# Side-chain replacements in a minibinder against a BLUF domain-containing protein

The target is a BLUF domain-containing protein from Chromobacteriaceae.

Target sequence: MIRLIYSSALNPAYSVQELHGLLAGYRARNQRMGINSLLLLMNKDFLQMLEGEEAAVDELYDFIQHDQHHLQLTLLSRETVDEPCFPDQPLMFVDTEELARKLGHPVHLSNIALHGELDHAERAKRFVQEFINGKWHHHLPNGQNPQVVHRH

Starting binder sequence: GMTEEEKKKLIRYLEGVARAYNKTENKLLKNDYLIITDVFFLVMQADGVEVPGFDEFYSAAIKAIKSGSDDDYAEAGEKMKAAIDNLKAQ

Here is the predicted structure of the unmutated complex.
């Protein structure tokens, strides 16, 4: 089986509410194809993992490349794996802004973009730059060093 | 709140993410696995499940993402495992 990880942007022609209306269809499709998946919405960017049989995952990824809900599709990894991270989960969806509202505070690690060689994930690089440029200070008393401030 | 079956399922998922984290040498993928782990711990807390060791994991994950060093990614992996083990012991 393979695990495929990619990033993309939500097409600004569509709202997050319209995306929520599509989730049942995505879940049903993935179940028919024997695909397990995670979909994280971080601001207007997606991080997605697909796990399943190679032919099924590759077919779905090719379909997603032509799906107008996704822009700037960037493959981060394609790996052969012995077992899934998310067995029996056709789609696990997390909206990190909705999660932040439920918790009553910002979700800070989910705002951190990839570090290092980000040639394929320019939006993820933006999140790292926002972290470095001062979004961290909400959680540090006089915060010069990145220490975990009390989260509870 | 979260049922015992939902909690066990999320712990199984976290163990799967931890294995994938330890197997890859690609630091961009390690960052993705750290983000996924943080989000899962927050989902659990939002449903009233305490996650002992979460603050230690969060601190180590931030340090690893910021520094990019192998030692910091190894420390983050150790804190991830410790937090998962704490969840399993509850």
């Amino acid at each position: 089986m393979i695990r495929l990880i990619y990033s993309s942007a939500l097409n600004p022609a569509y709202s997050v509410q319209e995306l929520h209306g599509l989730l049942a269809g995505y879940r049903a499709r993935n179940q028919r194809m024997g695909i397990n998946s995670l979909l994280l919405l971080m601001n207007k960017d997606f991080l997605q993992m697909l796990e399943g049989e190679e032919a099924a995952v590759d077919e779905l990824y090719d379909f997603i490349q032509h799906d107008q809900h996704h822009l700037q599709l960037t493959l981060l990894s394609r790996e052969t794996v012995d077992e899934p991270c998310f067995p029996d989960q056709p789609l696990m969806f997390v909206d990190t802004e909705e999660l932040a509202r439920k918790l009553g505070h910002p979700v800070h690690l989910s705002n951190i973009a990839l570090h290092g060689e980000l040639d394929h994930a320019e939006r993820a690089k933006r999140f790292v730059q926002e972290f470095i440029n001062g979004k961290w200070h909400h959680h540090l008393p006089n915060g010069q060093n990145p220490q975990v401030v009390h989260r509870h | 709140g979260m049922t015992e079956e939902e909690k066990k399922k999320l712990i199984r998922y976290l163990e799967g993410v931890a294995r994938a984290y330890n197997k890859t040498e690609n630091k961009l993928l390690k960052n993705d696995y750290l983000i996924i782990t943080d989000v899962f711990f927050l989902v659990m807390q939002a449903d009233g499940v305490e996650v002992p060791g979460f603050d230690e994991f969060y601190s180590a994950a931030i340090k690893a993402i910021k520094s990019g060093s192998d030692d910091d990614y190894a420390e983050a992996g150790e804190k991830m495992k410790a937090a998962i083990d704490n969840l399993k012991a509850q």

Every structure and every effect on binding described here is a computational prediction, not a measurement.

1. Ala46Gln, in helix 2 of the binder, lowers predicted affinity relative to the reference, meaning the best design so far, here the starting sequence. Alanine rests against target Lys102 and Leu103, whereas glutamine touches target Leu99. Binder Asp47 also loses its salt bridge to Lys102, and binder Phe40 leaves target Leu38, suggesting that the longer side chain unsettles the helix.

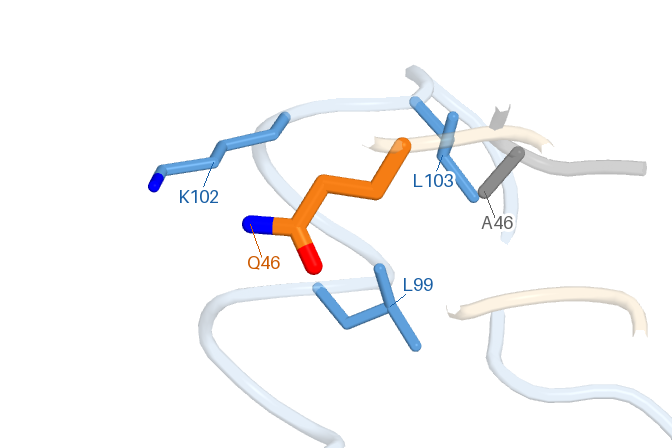
Ala46Gln is shown with target Leu99, Lys102 and Leu103, with the old side chain gray, the new one orange and target residues blue. The close-ups each come from a single predicted structure, whose polar contacts are dashed; a bond that most other predictions lack is treated as absent in the text.

2. With Ala46Glu at the same position, predicted affinity is much lower. The binder cannot be placed reliably, so there are no new contacts to interpret. A larger, charged group is plausibly hard to accommodate where alanine's methyl meets target Leu103.

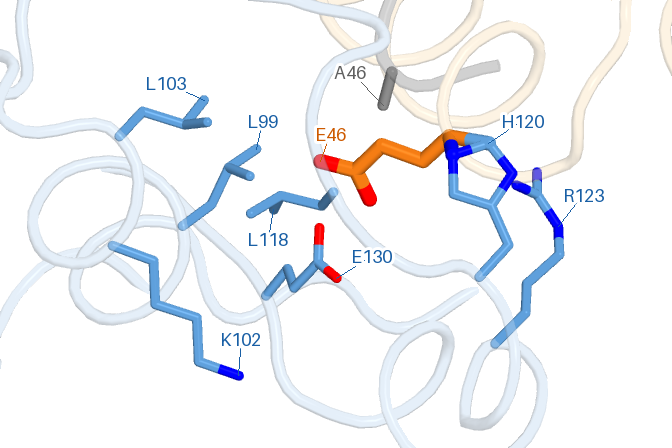
Ala46Glu is drawn among target residues including Leu99, Lys102 and Leu103.

3. Leu29Lys, near the other end of helix 2, also lowers predicted affinity sharply. Leucine lies against Ser77 in a target strand, while the lysine variant has no dependable binding geometry. The cost of partly burying a charge is one possible cause.

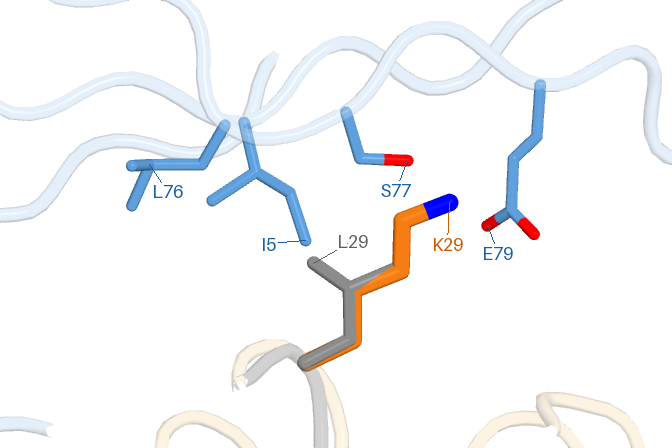
Leu29Lys is overlaid on the reference pose beside target Ile5, Leu76, Ser77 and Glu79.

4. The helix 2 replacement Phe40Tyr gives far lower predicted affinity. Phenylalanine sits among target Leu38, Phe86 and Met92, all nonpolar. Tyrosine adds a hydroxyl that may find no hydrogen-bond partner there, although the variant's placement is too uncertain to confirm this.

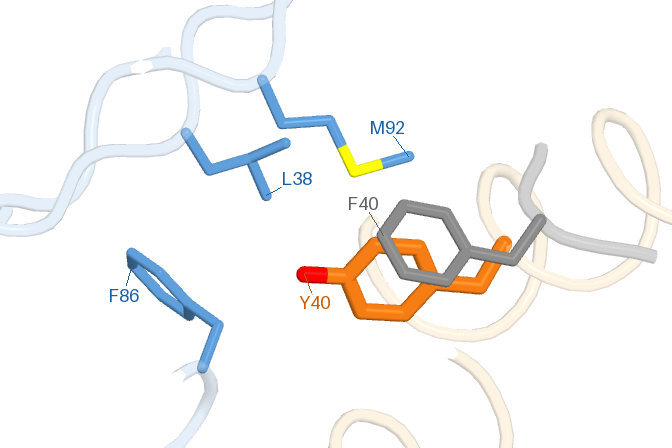
Phe40Tyr appears with target Leu38, Phe86 and Met92.

5. Phe40Leu raises predicted affinity and becomes the reference. Leucine keeps the contact with target Met92 but gives up Leu38 and Phe86. Elsewhere, binder Asp32 gains a salt bridge to target Arg123, and binder Ile35 meets target Ala113. The smaller hydrophobic side chain may let the whole helix seat better, even though it touches less of the target itself.

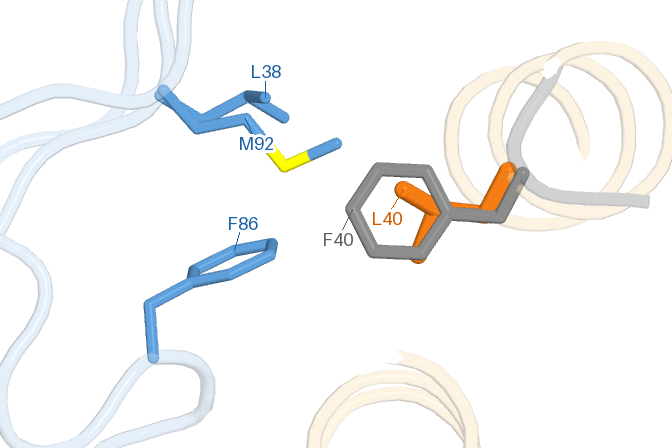
Phe40Leu appears with target Leu38, Phe86 and Met92.

6. For Glu78Lys, in helix 4, predicted affinity is much lower. The glutamate has no persistent contact with the target, and the variant cannot be positioned with confidence, so contacts do not explain the result. Reversing the charge might disturb the binder's own fold or its longer-range electrostatics.

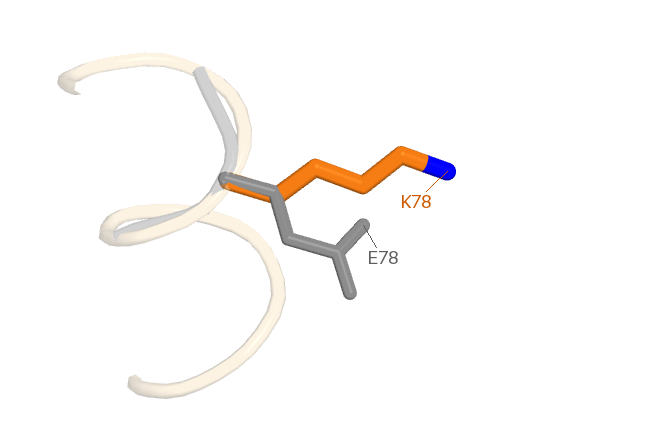
Glu78Lys is overlaid on the reference pose, with no target residue near enough to draw.

7. Tyr58Met, in helix 3, brings a large drop in predicted affinity. Tyrosine lies against target His108 and Leu109 in the reference, and no trustworthy arrangement emerges with methionine. A flexible chain may be a poor substitute for the flat ring or its hydroxyl.

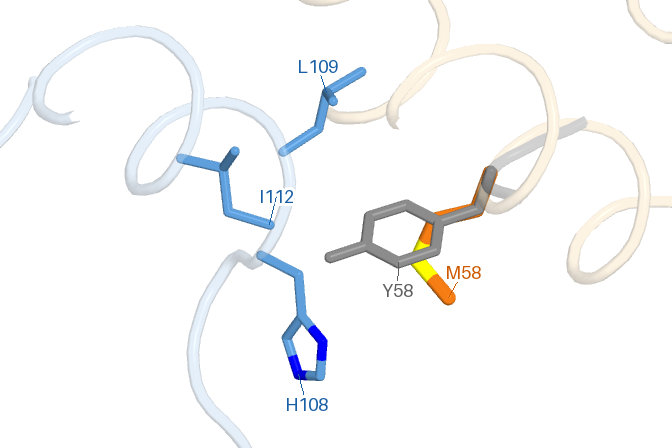
Tyr58Met is superimposed on the reference pose near target His108, Leu109 and Ile112.

8. Leu10Met, in helix 1, gives higher predicted affinity and is carried forward alongside Leu40. Both the old and new side chains touch target Met92, but binder Leu40 now also reaches target Phe86. Methionine's unbranched chain may allow a closer fit around this nonpolar patch.

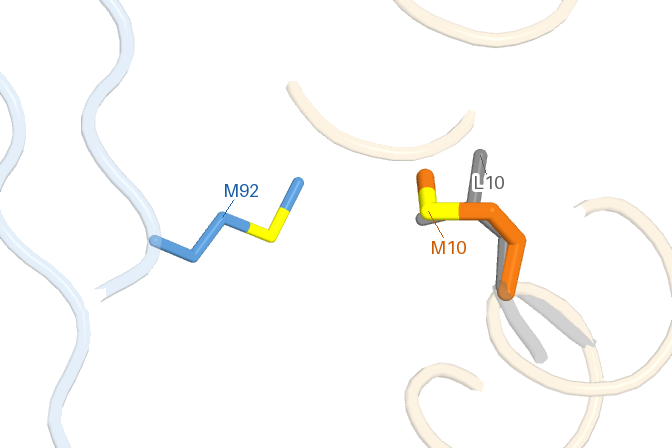
Leu10Met is shown next to target Met92.

9. With Gly16Ile, further along helix 1, predicted affinity falls steeply. Glycine only grazes Cys85 in a target loop, and the variant yields no reliable complex. What looks like a gap to fill may be an approach too close for a bulky, branched side chain.

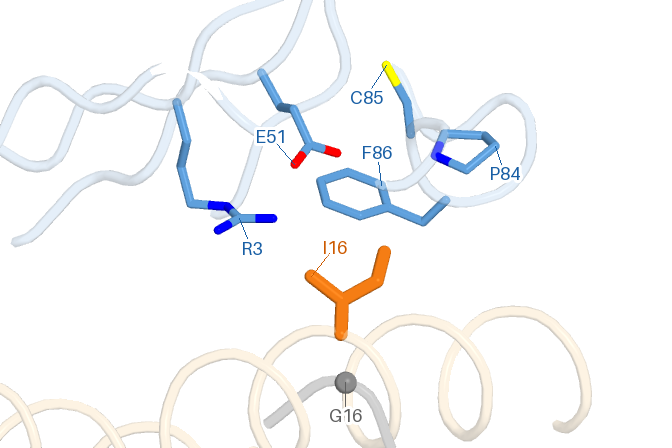
Gly16Ile is drawn with target Arg3, Glu51, Pro84, Cys85 and Phe86.

10. Asp38Thr, in helix 2, leaves predicted affinity about the same, and the reference keeps aspartate. Asp38 touches target Leu109, while threonine finds no lasting partner. Binder Ala61 and Ile65 also lose Leu109, which suggests that these particular contacts contribute little.

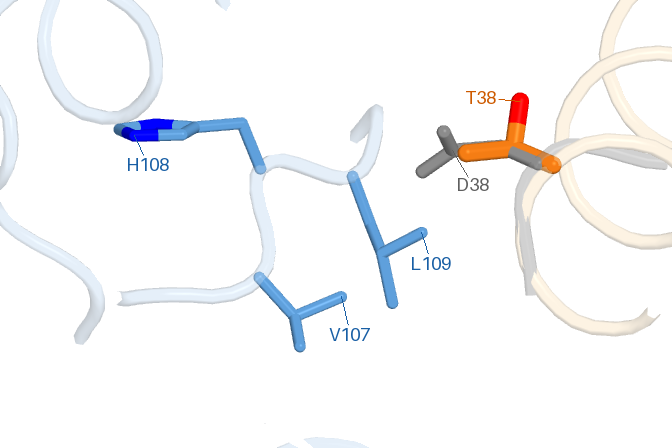
Asp38Thr is shown near target Val107, His108 and Leu109.

11. Tyr13Asn, in helix 1, makes little difference to predicted affinity and is not retained. Tyrosine lies across target Phe86, Pro87, Gln89 and Met92 and hydrogen-bonds to Gln89. Asparagine keeps Phe86 and hydrogen-bonds to the backbone of target Cys85. Binder Lys9 gains a hydrogen bond to the backbone of target Asp88, while binder Met10 loses Met92. The new polar interactions may offset the lost packing.

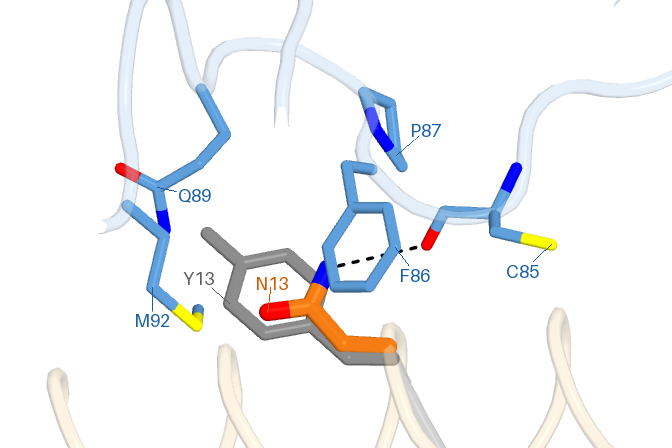
Tyr13Asn appears beside target Cys85, Phe86, Pro87, Gln89 and Met92.

12. Predicted affinity is far lower with Ala46Gly. Alanine's packing against target Lys102 and Leu103 gives way to a hydrogen bond from the glycine backbone to Lys102. The binder shifts, its Val43 losing target Leu99 and its Ala61 and Ile65 losing target Leu109. Together with the glutamine and glutamate results, this suggests that a methyl group is the size that fits. Glycine may also destabilize helix 2.

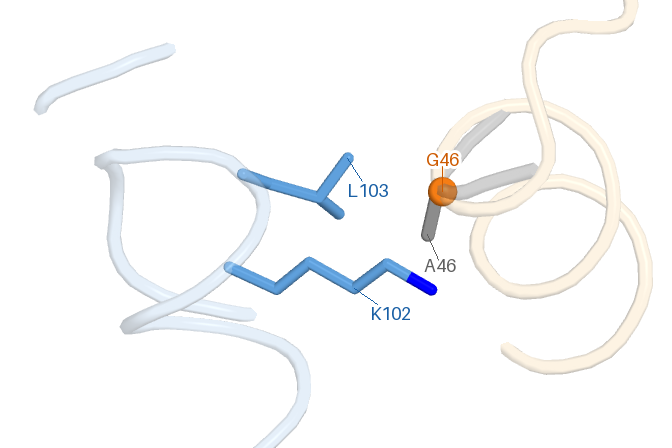
Ala46Gly is shown with target Lys102 and Leu103, with the old binder overlaid on the new pose.

13. Asp32Ile, in helix 2, raises predicted affinity and joins Met10 and Leu40 in the reference. The salt bridge to target Arg123 is exchanged for nonpolar contact with Ile5 in a target strand. The binder moves, bringing its Ile35 against target Val128, Phe131 and Trp136. Binder Asp38, Leu42 and Tyr58 part from target Leu109, Val107 and His108, respectively. The new hydrophobic packing probably outweighs these losses, including an ion pair that must compete with water.

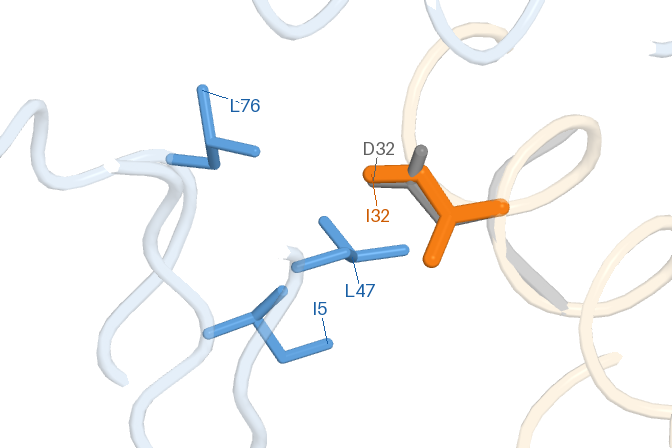
Asp32Ile is shown with target Ile5, Leu47 and Leu76, with the old binder overlaid on the new pose.

14. Leu40Val leaves predicted affinity essentially unchanged, so leucine stays. Leucine contacts target Phe86 and Met92, whereas valine only brushes Met92. Binder Ile35 also loses target Trp136, and binder Ala61 loses target Phe131. Across the variants at position 40, avoiding aromatic bulk seems to matter more than making extensive contact.

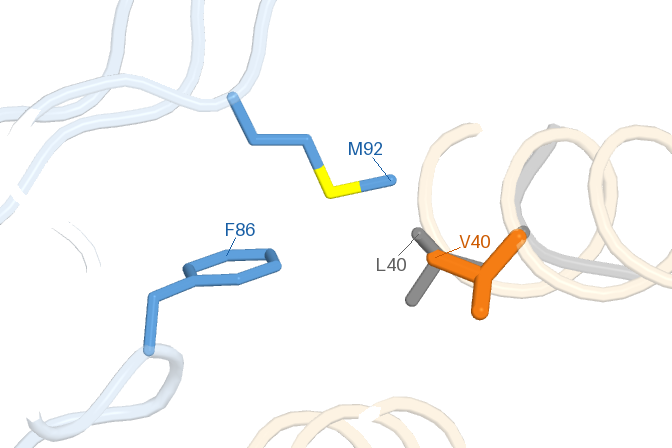
Leu40Val is drawn beside target Phe86 and Met92.

15. Tyr13Glu roughly matches the reference in predicted affinity and is not carried forward. Glutamate keeps the contact with target Phe86 and a hydrogen bond to Gln89, but loses Pro87 and Met92. As the binder repositions, its Lys9 engages target Gln89 and the Asp88 backbone, and its Asp38 regains target Leu109. Binder Ile35 leaves target Val128, Phe131 and Trp136. As with asparagine, gains and losses appear to balance.

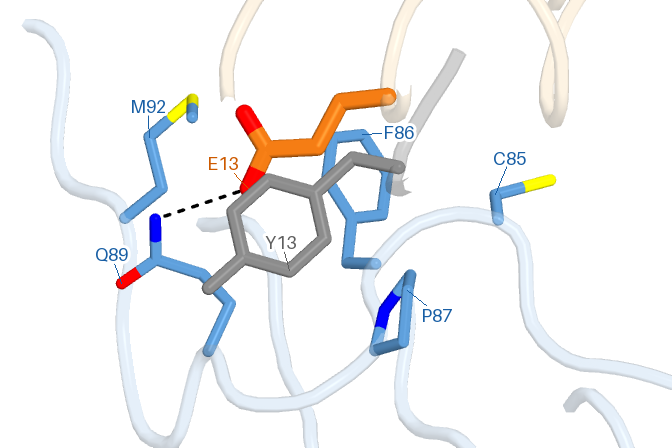
Tyr13Glu appears beside target Cys85, Phe86, Pro87, Gln89 and Met92.

16. With Leu42Val, in helix 2, predicted affinity holds about level, and the reference stands. Leucine reaches target Leu99, Leu103, Trp136 and His137, while the shorter valine retains only Leu99. The contacts do not explain why this loss is tolerated.

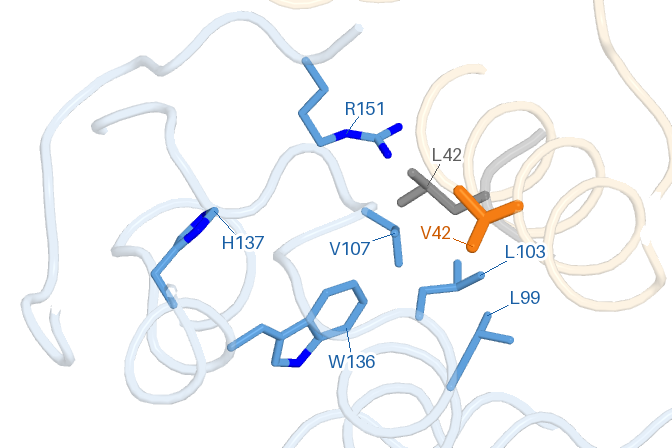
Leu42Val is shown among target residues including Leu99, Leu103, Trp136 and His137.

The best design overall is variant 13, which combines Leu10Met, Asp32Ile and Phe40Leu. Its predicted affinity is far higher than that of the starting binder, and its interface is modelled with confidence.

Final binder sequence: GMTEEEKKKMIRYLEGVARAYNKTENKLLKNIYLIITDVLFLVMQADGVEVPGFDEFYSAAIKAIKSGSDDDYAEAGEKMKAAIDNLKAQ

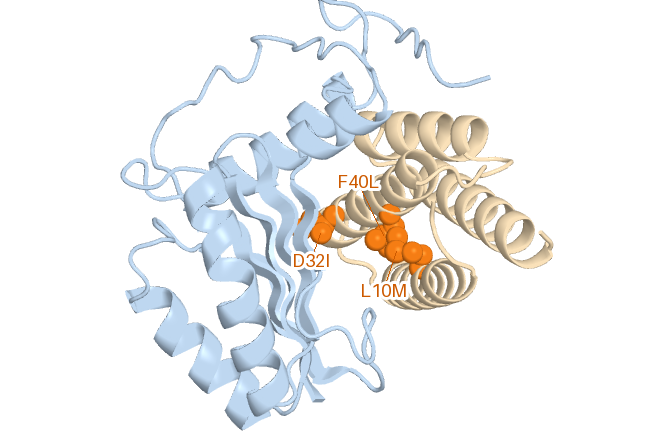
The final complex has the target in pale blue and the binder in pale orange, with orange spheres marking the side chains that differ from the start.

The predictions favor a binder whose helix 2 presents a closely fitted, mostly hydrophobic face. That means leucine at position 29 against target Ser77, isoleucine at 32 against target Ile5, and an aliphatic side chain, leucine or valine, at 40 near target Met92. Position 42 also accepts either leucine or valine, while 46 does best with alanine against target Lys102 and Leu103. Binder Tyr33, Ile35, Ile36, Val39 and Val43 complete this face, although no replacement tests them.

On helix 1, the predictions favor methionine at 10 and glycine at 16, while position 13 accepts tyrosine, asparagine or glutamate, each hydrogen-bonding to the target loop around Phe86. On helix 3, Tyr58 ends up against target Phe131 and His137, with the untested Ile62 and Ile65 against target Phe131 and Ile132. Both the preference for tyrosine at 58 and the tolerance of threonine at 38 come from an earlier pose. In the final one, binder Asp38 hydrogen-bonds to target Trp136 and His137 and may be harder to replace.

The predictions disfavor aromatic rings at binder position 40, lysine at 29, isoleucine at 16, methionine at 58, and either enlarging Ala46 to a polar residue or removing its methyl group. They also disfavor reversing the charge of binder Glu78, even though it lies outside the interface.